Interviewer: The target is a bacterial acyl carrier protein: MTREEVLTLIRTHLADELAIEPGGITVETRFREDLEADSLDLYTLVQELEDTYGVQMSDEQAARILTVGQAVDFVLASGVADREPRT

The starting antibody Fv, with heavy (HC) and light (LC) chains each numbered sequentially, is: VH: EVQLVQSGAEVKKPGESLKISCKGSGYFFAKSALGWVRQMPGKGLEWMGDIDNGESDITYSEKFKVQVTISADKSISTAYLQWSSLKASDTAMYYCARHKSGRHYWGSNYFGYWGQGTLVTVSS VL: DIVMTQTPLSLSVTPGQPASISCRSSQSLVGSYGITSLHWYLQKPGQSPQLLIYKVSNLRSGVPDRFSGSGSGTDFTLKISRVEAEDVGVYYCSQFLQFPITFGQGTKVEIK

Designer: Every structure and effect here comes from computer prediction, with nothing measured in a lab.

Interviewer: Hypothetically, would R to K at HC position 103 make binding worse or better?

Designer: Neither, by prediction, so the parent sequence stays. Lysine keeps arginine's salt bridge to target D38 and adds contact with L40, suggesting that either positive side chain serves.

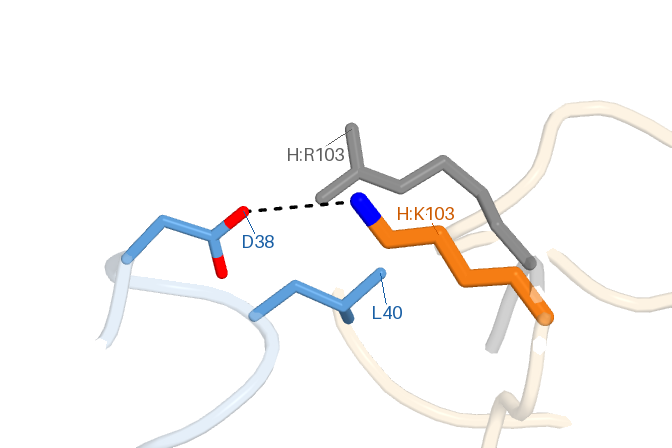
R to K at HC position 103, with the old side chain gray, the new one orange, and target D38 and L40 blue. Dashes in these pictures mark polar contacts in a single prediction; the description keeps to bonds found in a majority of the models.

Interviewer: Tighter or looser predicted binding after G to S at HC position 102 and I to N at LC position 35?

Designer: Much tighter in the model, and this becomes the parent sequence. In LC CDR1, isoleucine only rests against target D16, whereas asparagine hydrogen-bonds to it and to the T12 backbone. The new serine grazes target E17, where glycine has no steady contact, and HC S108 gains a backbone hydrogen bond to target D16. An amide plausibly suits that acidic spot, but neither substitution can take sole credit.

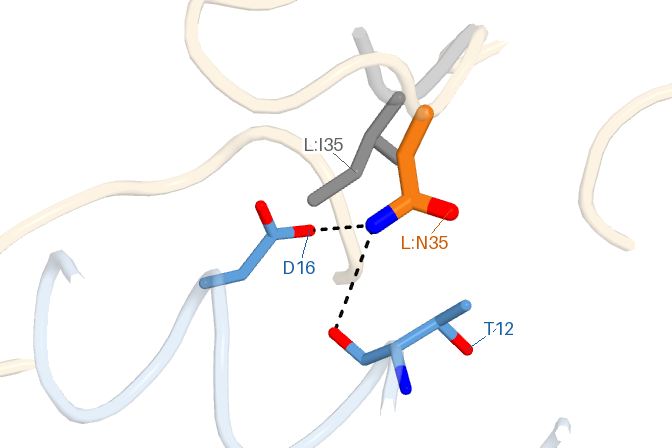
I to N at LC position 35 beside target T12 and D16, with the old binder overlaid on the new pose.

Interviewer: Are R to K at HC position 103 and S to R at HC position 108 likely to hurt the interaction?

Designer: Yes, they likely hurt it badly. Lysine preserves the salt bridges to target D38 and D41. Arginine at HC 108 still touches target D16 but loses serine's hydrogen bonds, and LC N35 loses its bond to target T12. Since the lysine alone is neutral in the starting design, suspicion falls on the bulky arginine.

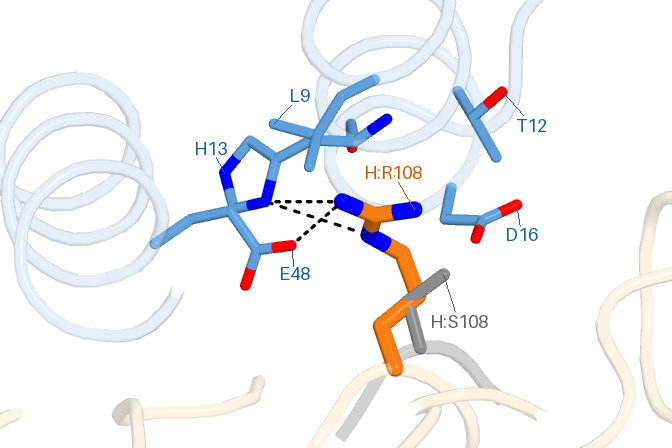
S to R at HC position 108, near target T12, H13 and D16.

Interviewer: Would Y to F at HC position 110 with Y to E at LC position 33 make modelled binding worse or better?

Designer: Far worse, with no reliable predicted arrangement. In the parent sequence, HC Y110 hydrogen-bonds to target E48, and LC Y33 lies against target A19 and I20. Phenylalanine lacks the bonding hydroxyl, while glutamate brings charge to a nonpolar patch. Either could be responsible.

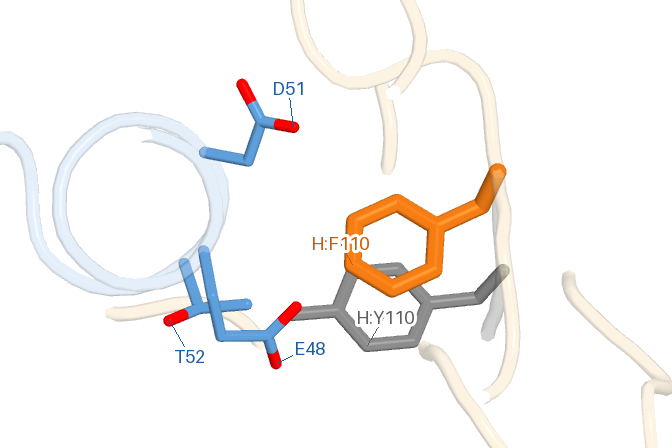
Y to F at HC position 110, with target E48, D51 and T52.

Interviewer: Do you expect tighter or looser binding after K to N at HC position 100?

Designer: Much looser, as predicted. This CDR3 lysine lies along target H13 and Q47 and forms a salt bridge with E48. With asparagine, the binder cannot be placed confidently, which suggests that lysine's reach, charge or both matter.

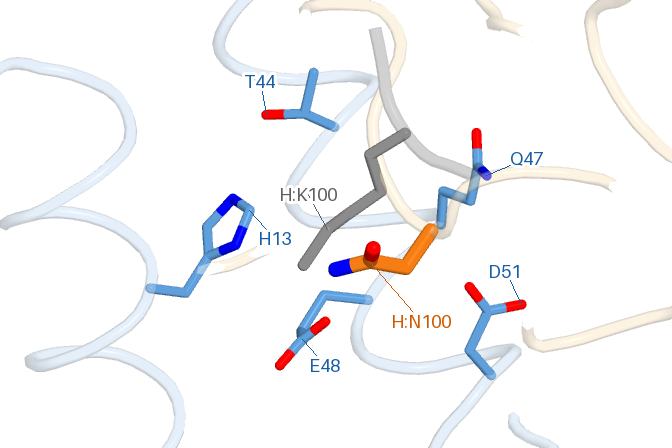
K to N at HC position 100, overlaid on the earlier pose near target H13, Q47 and E48.

Interviewer: Is pairing R to Q at LC position 60 with S to H at LC position 61 likely to hurt?

Designer: Yes, the predicted loss is large, and the binder's placement becomes uncertain. LC R60 normally hydrogen-bonds to the backbone of target D51, while LC S61 pairs backbone to backbone with target T52 and touches Y53. Glutamine may fall short, or histidine may crowd that close approach.

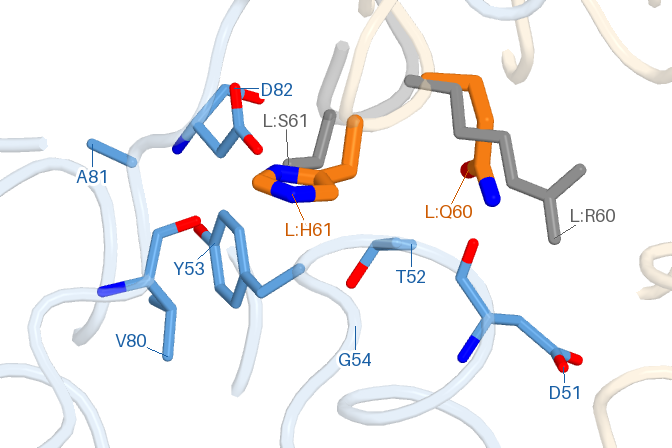
R to Q at LC position 60 and S to H at LC position 61, overlaid on the earlier pose near target D51, T52 and Y53.

Interviewer: Hypothetically, is binding worse or better with K to L at HC position 100 and G to R at HC position 112?

Designer: Far worse by prediction, with no trustworthy complex to inspect. Leucine cannot make lysine's salt bridge to target E48, and arginine may not fit where glycine skims D51. This step doesn't separate those effects.

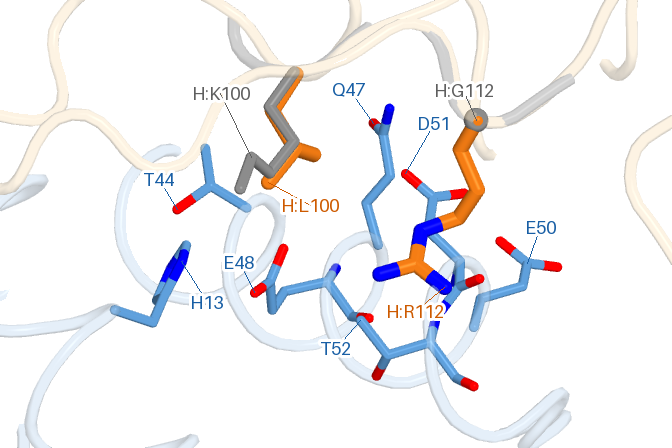
K to L at HC position 100 and G to R at HC position 112, overlaid on the earlier pose near target E48 and D51.

Interviewer: Tighter or looser in the model after S to K at HC position 32 and R to Y at HC position 98?

Designer: Much looser, and the modelled docking is unresolved. The serine hydrogen-bonds to target Q47, while the arginine lies against Q47 and forms salt bridges with E50 and D51. Tyrosine removes that charge, and a lysine added in CDR1 apparently cannot compensate.

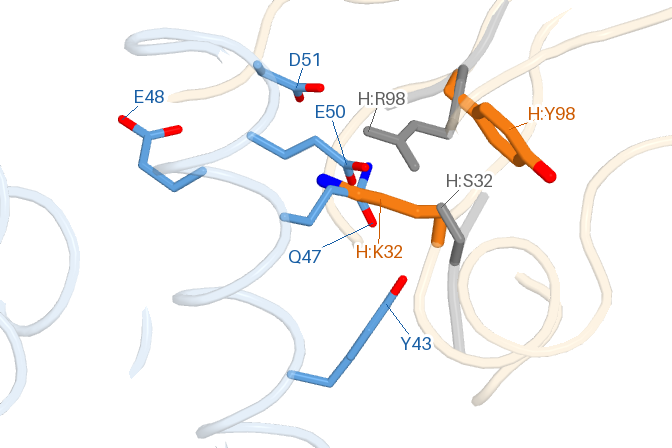
S to K at HC position 32 and R to Y at HC position 98, overlaid on the earlier pose near target Q47, E50 and D51.

Interviewer: Would you expect F to V at HC position 28 with R to H at HC position 98 to hurt?

Designer: Yes, I expect severe harm, and no dependable pose emerges. Valine offers less surface than the phenylalanine resting on target Y43. Histidine, shorter than arginine and mostly neutral, is probably a poor partner for target E50 and D51. Both may contribute.

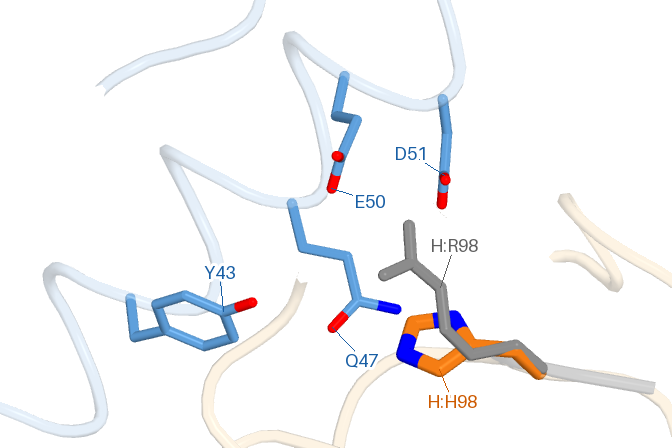
R to H at HC position 98, overlaid on the earlier pose near target Y43, Q47, E50 and D51.

Interviewer: Would K to Y at HC position 31 make predicted binding worse or better?

Designer: Worse, as computed. Tyrosine still contacts target S39, L40 and Y43, but lysine's hydrogen bond to S39 disappears, as does the one from LC N35 to target T12. HC F28 gains contact with target D59, which seems insufficient in exchange.

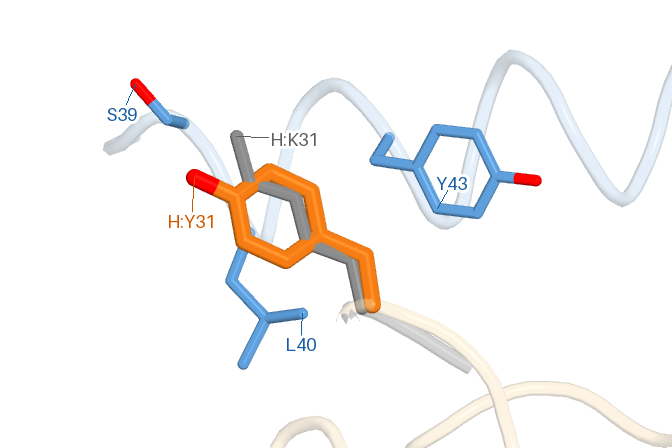
K to Y at HC position 31, with target S39, L40 and Y43.

Interviewer: Tighter or looser predicted binding after Y to V at HC position 27 and S to L at LC position 61?

Designer: Much looser, with no convincing predicted fit. The tyrosine only brushes target Y43 and E50, while the serine sits close against T52 and Y53. Leucine may crowd the backbone pairing there, though the valine could matter too.

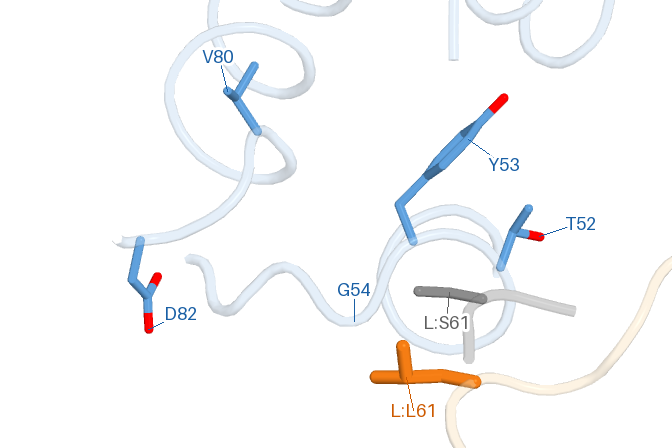
S to L at LC position 61, near target T52, Y53 and G54.

Interviewer: Is S to H at HC position 101 likely to hurt the interaction?

Designer: Yes, it likely does. Serine lightly touches target E17, L40 and T44, and histidine presses more fully on the latter two. However, HC S108 and LC N35 each lose a hydrogen bond, and HC Y110 loses packing against target E48. The ring may nudge its neighbours out of place.

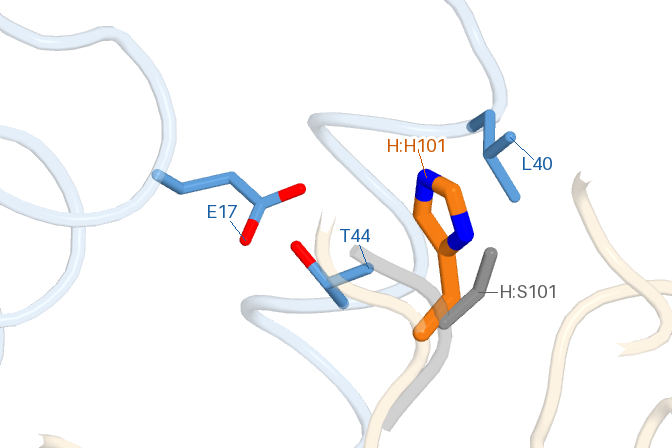
S to H at HC position 101, with target E17, L40 and T44.

Interviewer: Hypothetically, would Y to N at LC position 54 make binding worse or better?

Designer: Far better by prediction, so it joins the parent sequence. This framework tyrosine leans on target L9 and T52, whereas asparagine hydrogen-bonds to T52. HC Y110 also gains a hydrogen bond to target T52, and LC N35 gains another to target T12. The smaller polar side chain probably lets the surfaces settle closer.

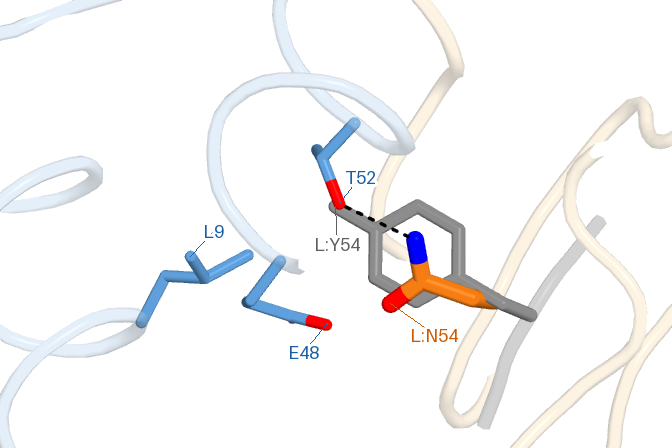
Y to N at LC position 54, with target L9, E48 and T52.

Interviewer: Tighter or looser modelled binding after S to G at HC position 101?

Designer: Much looser, the prediction says. Both residues make only glancing contact. With glycine, HC R98 and H99 lose interactions with target Q47, yet new bonds form elsewhere to Q47 and E17, so the contacts don't clearly explain the drop. Extra loop flexibility is one possibility.

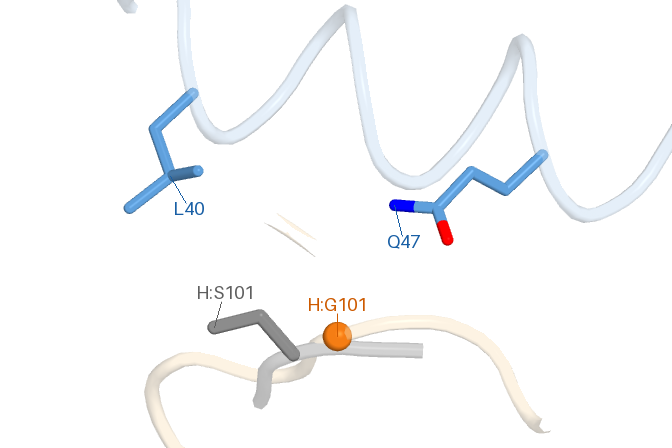
S to G at HC position 101, with target L40 and Q47.

Interviewer: Are S to L at HC position 32 and H to R at HC position 104 likely to hurt?

Designer: Yes, the expected damage is large, and the geometry is left in doubt. Leucine's side chain cannot replace serine's hydrogen bond to target Q47, and arginine may sit poorly on nonpolar L18 and A19, where histidine rests. I can't assign the blame to one.

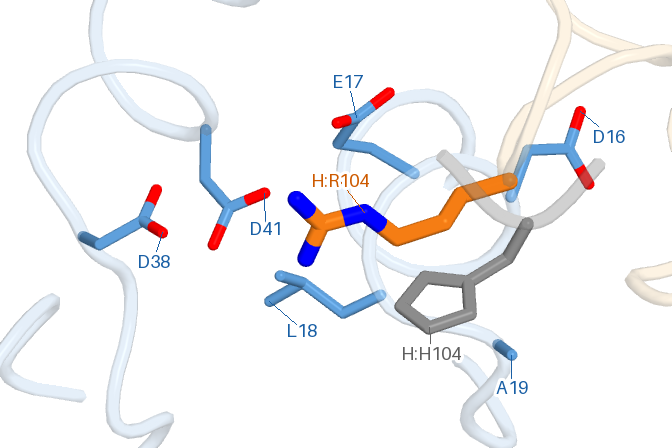
H to R at HC position 104, overlaid on the earlier pose near target L18 and A19.

Interviewer: Worse or better predicted binding with S to R at HC position 101 and G to R at HC position 112?

Designer: Far worse, with no credible computed placement. The serine just reaches target E17, L40 and T44, and the glycine just reaches D51. Despite the nearby acids, there may be too little room for one or both arginines.

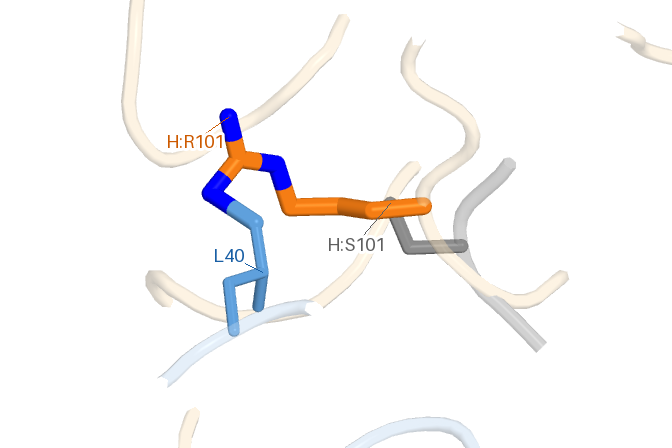
S to R at HC position 101, with target L40.

Interviewer: Which design ranks best overall?

Designer: The one carrying G to S at HC position 102, I to N at LC position 35 and Y to N at LC position 54. It has a confidently modelled interface and is predicted to bind far better than the start: VH: EVQLVQSGAEVKKPGESLKISCKGSGYFFAKSALGWVRQMPGKGLEWMGDIDNGESDITYSEKFKVQVTISADKSISTAYLQWSSLKASDTAMYYCARHKSSRHYWGSNYFGYWGQGTLVTVSS VL: DIVMTQTPLSLSVTPGQPASISCRSSQSLVGSYGNTSLHWYLQKPGQSPQLLINKVSNLRSGVPDRFSGSGSGTDFTLKISRVEAEDVGVYYCSQFLQFPITFGQGTKVEIK

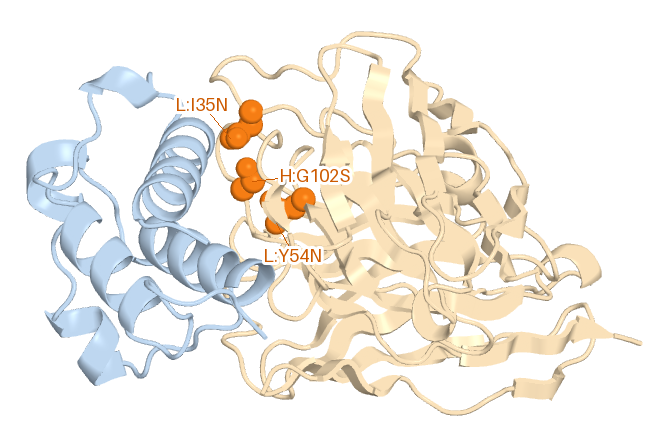
The final complex, with the target pale blue, the binder pale orange and side chains that differ from the start as orange spheres.

Interviewer: What does this target want from a binder?

Designer: The predictions favor well-placed positive charges: HC K100 against target E48, HC R98 against target E50 and D51, and arginine or lysine at HC 103 near target D38. They favor compact hydrogen-bonding side chains too, with LC N54 at target T52, LC N35 and HC S108 at target D16, and HC S32 at target Q47. HC K31, HC Y110 and LC R60 add hydrogen bonds, while aromatic HC F28 and LC Y33 cover target Y43 and A19 respectively.

They disfavor removing those charges or adding arginine merely because an acid is near. HC 101 does best as serine, ahead of both histidine and glycine, and bulk looks risky at HC 32, 108 and 112 and LC 61. The evidence is clearest at HC 31, 100, 101 and 103 and LC 54, where substitutions appear alone. The rest is inferred from paired substitutions and modelled contacts.